# Designing a minibinder against an IrrE N-terminal-like domain

How does a small protein grip a surface that mixes oily side chains with exposed backbone and polar loops? Nonpolar groups gain from being covered, while polar groups that lose their water need a hydrogen-bond partner in return. That is the problem posed by this site on an IrrE N-terminal-like domain-containing protein from Bacillaceae.

Target sequence: MHCLCEVLDPAKYALEKPVAILEDKEALLSLFGIPSDFWLNMFQFDNRLLTVCFESNDLDYLRIIVVYDYPYFCSDKEIKEAIIFHELGHILHPVLEKEINHQAEISCDQNAVIHGHENGVKKVLAMLSRTARTINSPLLLEAAELRTKALNTEAC

Starting 89-residue binder: MILLEKKVESGVDKYGDEVEVVAEKYLPLDEKTGKKKLAFKAHIKITYLDTGAILENDMDIPEDTDIEAIAKEALIFAENLKAFFLHAQ

In silico complex, binder last:
Amino acid sequence: MHCLCEVLDPAKYALEKPVAILEDKEALLSLFGIPSDFWLNMFQFDNRLLTVCFESNDLDYLRIIVVYDYPYFCSDKEIKEAIIFHELGHILHPVLEKEINHQAEISCDQNAVIHGHENGVKKVLAMLSRTARTINSPLLLEAAELRTKALNTEAC
Amino acid sequence: MILLEKKVESGVDKYGDEVEVVAEKYLPLDEKTGKKKLAFKAHIKITYLDTGAILENDMDIPEDTDIEAIAKEALIFAENLKAFFLHAQ
């Protein structure tokens, strides 16, 4: 069952309408067909930052951001704001539904960076890279590598 | 630890990923006397066909645990895990 945790002020985020943040672990597990968080914990995956942005059926909200673990989502403000601005980037720079769009993901990361959240993006991508190596997913490895490369400059 | 009984359930998902659940009934050899009854554990192993990656761990289980149901649930998890983490952005 979901819980309304936060409403993003549209004036602060330059949005047409507010964006709601809900906590709903079971909805996210169900969305992906994961039977329960027991399996994620069994294999030591850290899924606490899992976040999905949905179109809203409620006309009062522009979008609904659903988080897996709201206290954990809030525990590192740099990560929290990076994820929010990344997801807001998808609202402002929509992607085609059928394909992973690496450039769109990079653009959404840049939306977080231009709002001052580069360190948060780095932390999120580091966690994504760890997961990608753990499950040895070619698609996830590619996504993590491309986004990390785009974020990093060749310095020193 | 003295192994008394072993059951194996397995399955393959539509992508060729394999799941194996090995359930064991045993007598603990722990001198702490913490367990007064027989102990039961399951070893769960998922092997991904496309990468050869292996996810495995043990869990303590109740005596009457339905090992076939655990194996079916693990197959669902294995099948869906890849998509799950693509949205963890």

Every structure and binding effect here is computed, and none is measured. Each candidate is compared with the baseline, the best design so far, and its substitutions are carried forward only if it becomes the new baseline. Residues belong to the binder unless they are introduced as the target's.

## The helix and the adjoining strand

Q: K82Q with F84M, both in the binder's helix, would impair recognition of the target. True?

A: Not true; predicted recognition improves. K82 has no steady contact, whereas Q82 hydrogen-bonds to target S137 and rests against target L139 and L140. M84 covers less than F84 but still meets target F32, L40 and L50. A neutral amide may suit this partly polar spot, and flexible methionine the oily one, though their contributions cannot be separated. This candidate becomes the baseline.

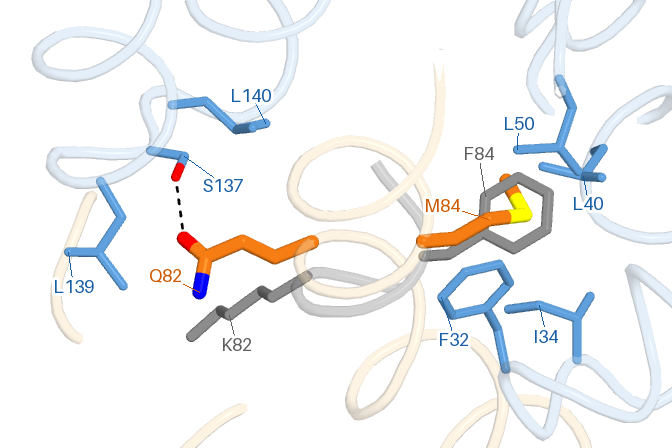
F84M and K82Q near target F32, L40, L50, S137 and L139, with old side chains gray, new ones orange and target residues blue. Only one of the repeated predictions is pictured each time, with dashes for its possible hydrogen bonds; a bond that most other predictions lack is treated as absent in the text.

Q: Does M59R in the strand, with N80D in the helix, favour binding or disfavour it?

A: It strongly disfavours predicted binding. M59 lies against target F38 and M42; R59 leaves the aromatic ring and hydrogen-bonds to the backbone of target N41. D80 loses the hydrogen bond from N80 to the backbone of target G33. Both substitutions put charge beside nonpolar surface, a plausible cost.

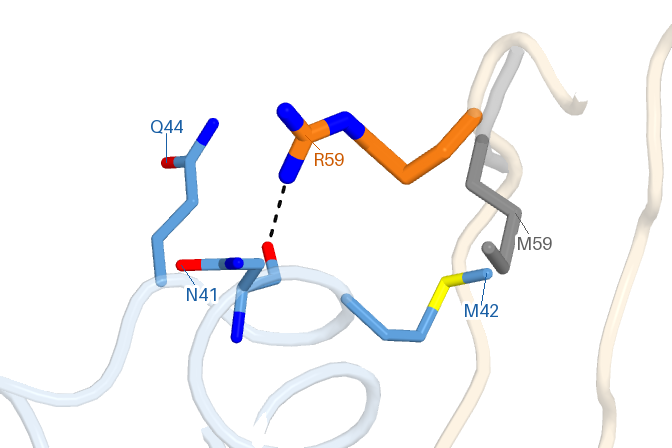
M59R near target N41, M42 and Q44, with the old binder overlaid on the new pose.

Q: Is the interaction likely to be reinforced by A83Y and H87W in the helix?

A: No, it is likely left as is. A83 only grazes target F32, while Y83 reaches target L139, which Q82 then stops touching. W87 keeps the histidine's contact with target F32 and adds target E97 and K98. The larger rings bring no clear gain, so the baseline stands.

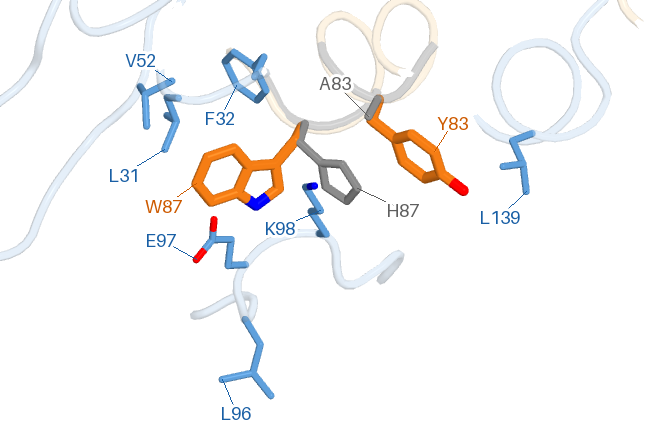
H87W and A83Y near target F32, E97, K98 and L139.

## The sheet and its loops

Q: Suppose D13E enters the first strand and T51S a loop. What happens to binding?

A: Predicted binding increases greatly. Position 13 has no steady contact with either side chain. S51 keeps the threonine's backbone hydrogen bond to target N136 but no longer leans on target P138, and F77 regains contact with target F45. Dropping a methyl group may let the loop settle better, though these small shifts hardly explain so large a gain. Both substitutions join the baseline.

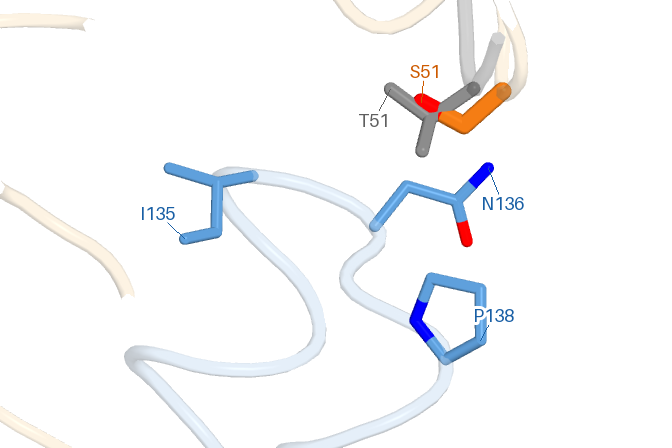
T51S beside target I135, N136 and P138.

Q: The loop substitutions M1G and L29N would impair recognition. True?

A: Not true; modelled recognition stays steady. Neither position holds a contact with the target before or after, so removing these oily side chains leaves the interface as it was.

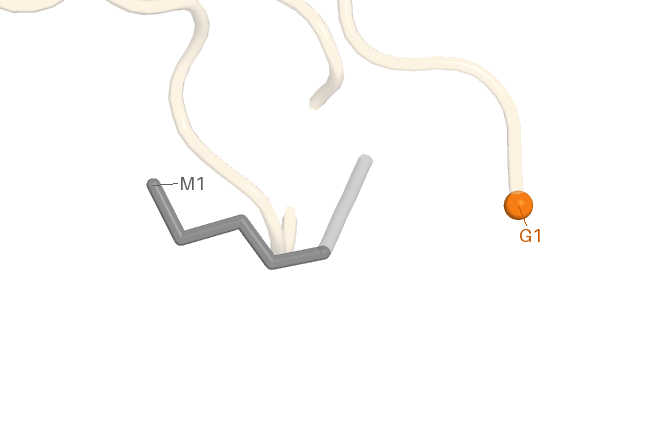
M1G, with the old binder overlaid on the new pose and no target residue close enough to draw.

Q: Does Y48N in the sheet, with E73N in the helix, favour binding or disfavour it?

A: The pair is predicted to disfavour it. Y48 touches target I135, and N48 does not. E73 lies against target P35 and W39 and hydrogen-bonds to the tryptophan, whereas N73 retains only the proline contact. Glutamate's reach and charge probably suit the indole NH, although either loss could matter.

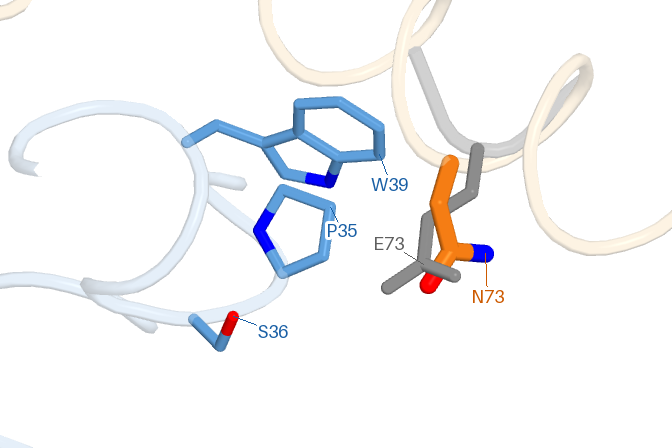
E73N near target P35, S36 and W39.

Q: Are the strand substitutions Y48V and E56W likely to reinforce the interaction?

A: No, it is likely to be badly undermined. V48 scarcely reaches target I135, and W56, like E56, only brushes target F43. L55 also leaves target I135, and S51 loses its backbone hydrogen bond to target N136. As with Y48N, a smaller residue at 48 may leave this edge unsupported, but the tryptophan could share the blame.

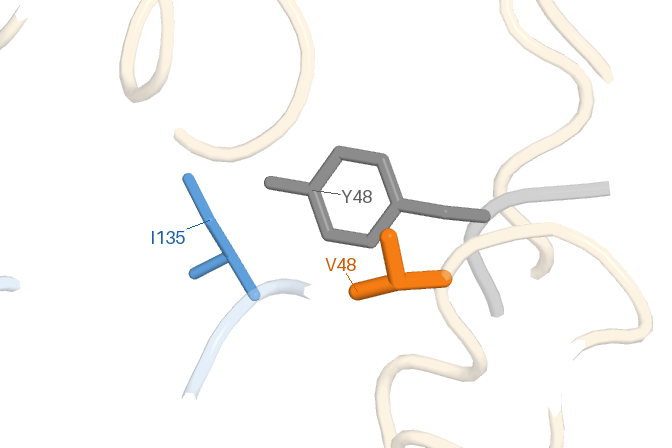
Y48V beside target I135.

## Along the helix

Q: If I76V is introduced in the helix and A88F in the tail, what happens to binding?

A: Predicted binding stays put. V76 rests on target P35 as I76 does. A88 touches target F32 and L50; F88 gives up the former and extends to target N47, L49 and V124. Meanwhile Q89 loses its backbone pairing with target T51, so gains and losses may cancel.

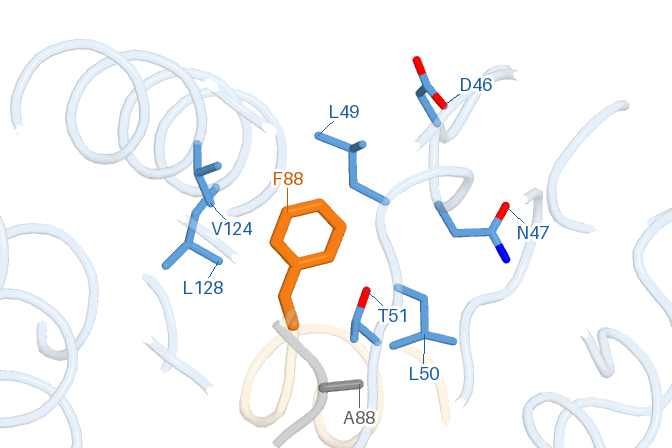
A88F among target N47, L49, L50 and V124.

Q: M59R with E73D would impair recognition. True?

A: True, predicted recognition is severely impaired. This time R59 keeps the methionine's neighbours, target F38 and M42, and adds target N41, but it still brings charge to an oily patch. D73 touches target P35 and W39 without the hydrogen bond, presumably because it is shorter than glutamate. Touching the same residues need not mean matching their chemistry.

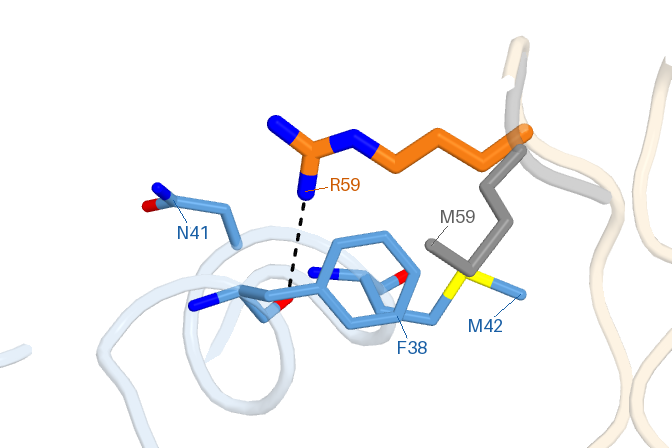
M59R near target F38, N41 and M42, with the old binder overlaid on the new pose.

Q: Do the helix substitutions F77W and N80R favour binding or disfavour it?

A: They disfavour it heavily in the prediction. F77 nests among target I34, W39, L40, F43 and F45, and the bulkier W77 loses the leucine. R80 exchanges target F32 and G33, hydrogen bond included, for target I34. A53 and L55 also slip off target I135, suggesting that the larger side chains disturb the wider fit.

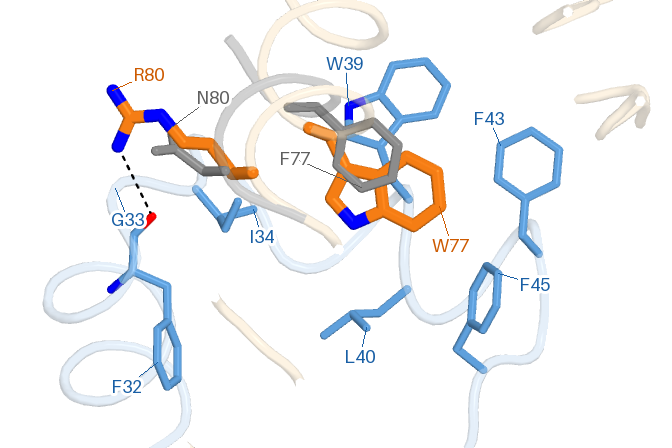
F77W and N80R near target F32, G33, I34, W39, L40, F43 and F45.

Q: Is the interaction likely to be reinforced by F77L with N80W?

A: No, it is likely undermined. L77 remains in the hydrophobic cluster but falls short of target F45. W80 hydrogen-bonds to the backbone of target F32 instead of G33, and touches target I34 and K98. The backbone bond from S51 to target N136 also disappears. The new contacts apparently cannot repay these losses.

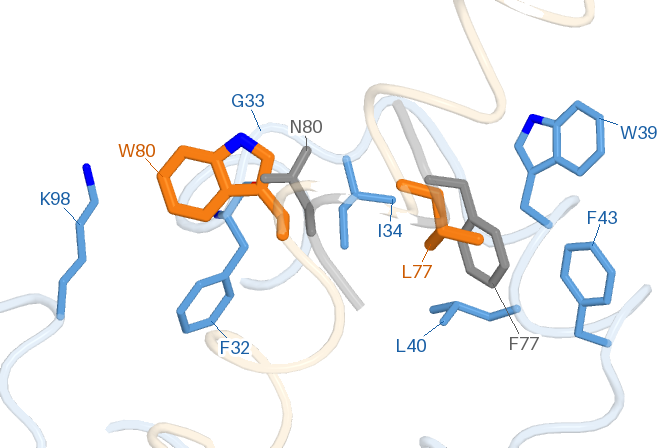
F77L and N80W near target F32, I34, W39, L40, F43 and K98.

## The binder's loops and first strand

Q: What happens to binding if the loops receive K36E and L49K?

A: Predicted binding increases. Neither position makes steady contact before or after. Elsewhere, H87 gains target K98 and E99, while Q82 loses target L140. Altered surface charge or loop behaviour could be responsible, but the contacts do not settle it. This candidate becomes the baseline.

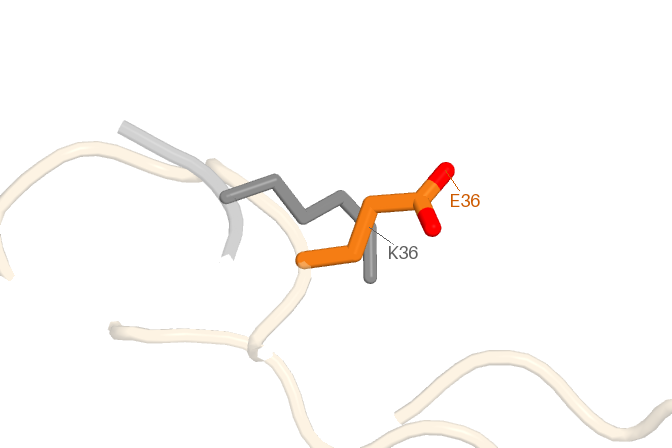
K36E, with the old binder overlaid on the new pose and no target residue within drawing range.

Q: K7R and E9K in the first strand would impair recognition. True?

A: True, and the predicted loss is large. Neither position holds on to the target in either form. Y15, however, leaves target I100 and L139, and F77 leaves target P35, while Y48 gains target I135. Reversing the charge at 9 might unsettle the sheet, but the cause is unclear.

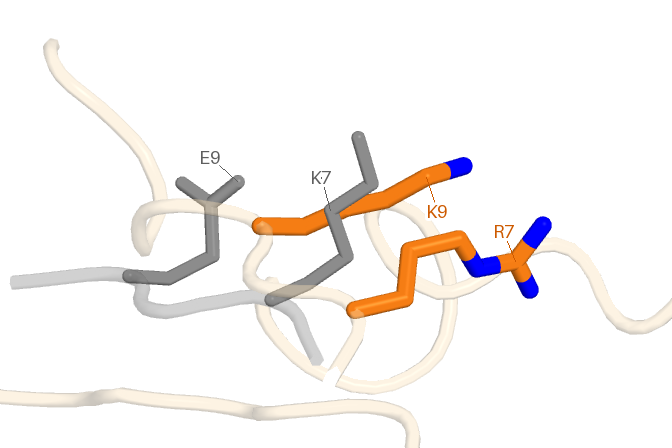
K7R and E9K, with the old binder overlaid on the new pose and no target residue near enough to show.

Q: Does S10T in the first strand, with I61V in a loop, favour binding or disfavour it?

A: Neither, the prediction suggests. These conservative substitutions add or remove a single carbon at positions with no steady target contact, and the interface is unchanged.

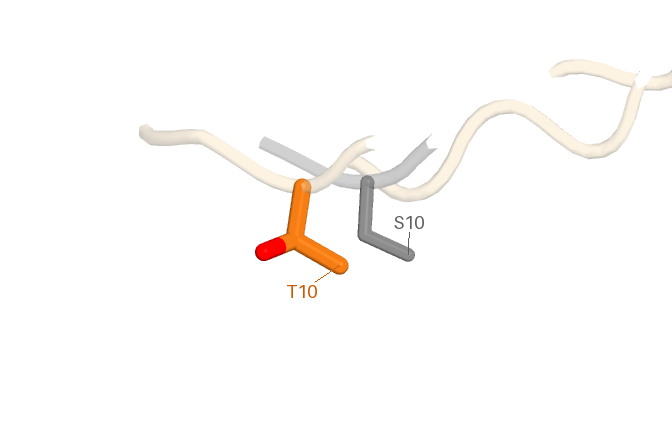
S10T, with no target residue close enough to draw.

## The helix and the tail

Q: Is the interaction likely to be reinforced by H87Y and Q89F?

A: No, it likely stays much the same. Y87 keeps target F32 but trades target K98 and E99, including a hydrogen bond to the latter's backbone, for target V52 and E97. F89 loses the glutamine's backbone pairing with target T51, covers target L49, L50 and M127, and bonds to target R147 through its own backbone. Added packing seems to offset lost polar contacts.

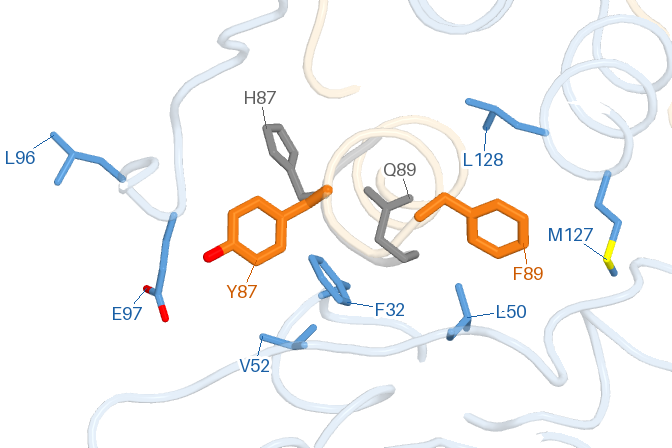
Q89F and H87Y near target F32, L50, V52, E97 and M127.

Q: Suppose F77W and H87W are introduced together. What happens to binding?

A: Predicted binding decreases. W77 keeps most of the phenylalanine's partners but loses target P35, and the hydrogen bonds from E73 to target W39 and from N80 to target G33 both vanish. W87 touches target F32, V95, E99 and I100 without the histidine's hydrogen bond. Since H87W is tolerated in an earlier pairing, crowding at 77 is the likelier cause.

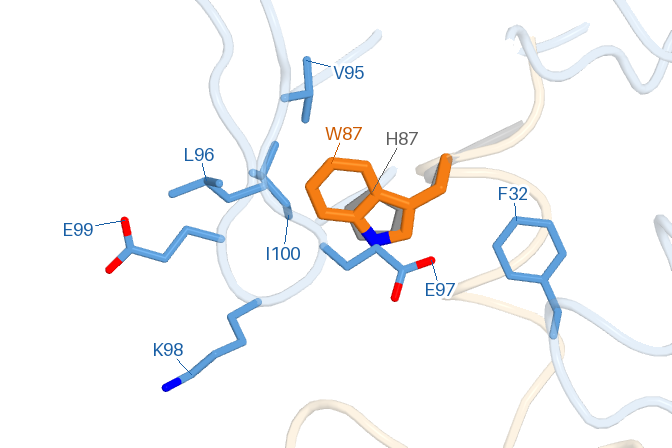
H87W near target F32, V95, E99 and I100.

Q: A74E in the helix with A88Q in the tail would impair recognition. True?

A: True, modelled recognition suffers greatly. E74 places a carboxylate where a small methyl group meets target W39. Q88 abandons target F32 and L50, making a backbone hydrogen bond to target H90 instead. The strand also loosens, with L55, N57 and M59 losing target F45, F43 and M42 respectively. Both alanine sites probably suit nonpolar groups better.

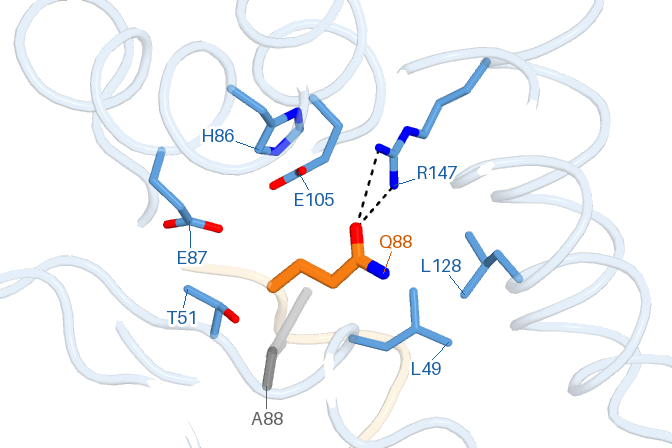
A88Q near target L49, T51, H86 and R147.

Q: Do E73Y and N80M favour binding or disfavour it?

A: They are expected to disfavour it. Y73 still lies against target P35 and W39 but makes no hydrogen bond. M80 only skims target F32 and G33 and cannot replace the asparagine's bond. Greater hydrophobicity seems a poor exchange for these polar links.

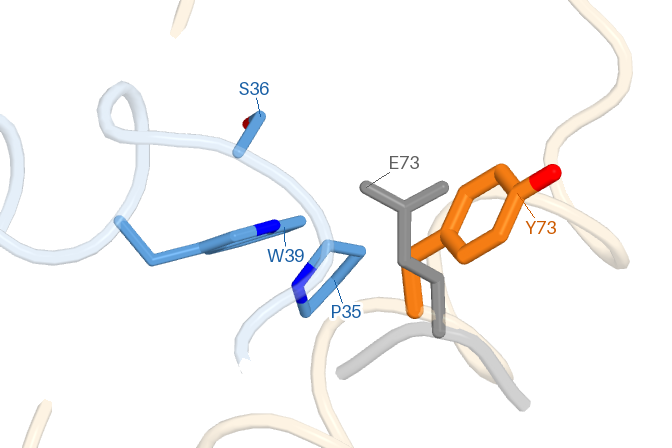
E73Y near target P35, S36 and W39.

## What this target wants from a binder

The best design carries D13E, K36E, L49K, T51S, K82Q and F84M. Its predicted binding is far better than that of the start, and its interface is modelled with confidence.

Final sequence: MILLEKKVESGVEKYGDEVEVVAEKYLPLDEKTGKEKLAFKAHIKITYKDSGAILENDMDIPEDTDIEAIAKEALIFAENLQAMFLHAQ

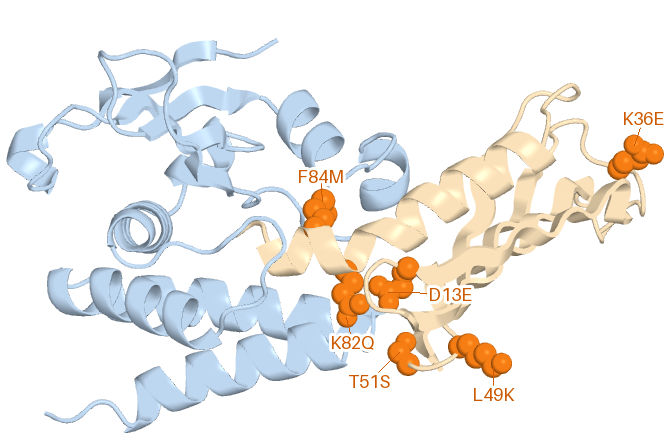
The final complex, with the target pale blue, the binder pale orange and side chains that differ from the start as orange spheres.

The predictions favour a nonpolar core of well-matched size. F77 sits in the cluster around target W39, F43 and F45, supported by A74, L81, M84 and F85 on the helix and by I44, I46, L55 and M59 on the sheet. Candidates with tryptophan or leucine at 77, arginine at 59 or glutamate at 74 all fare worse.

Around that core, they favour precisely placed polar groups: E73 for target W39, N80 for the backbone of target G33, Q82 for target S137, and a small S51 whose backbone meets target N136. Every candidate replacing E73 or N80 loses the corresponding bond and is predicted to bind less well.

Positions 83 and 87–89 accept aromatic rings without clear benefit. The predictions argue against shrinking Y48, or making the K7R and E9K pair, even though these positions lack steady contacts in the final design. Because substitutions come in pairs throughout, each single-position preference remains an inference.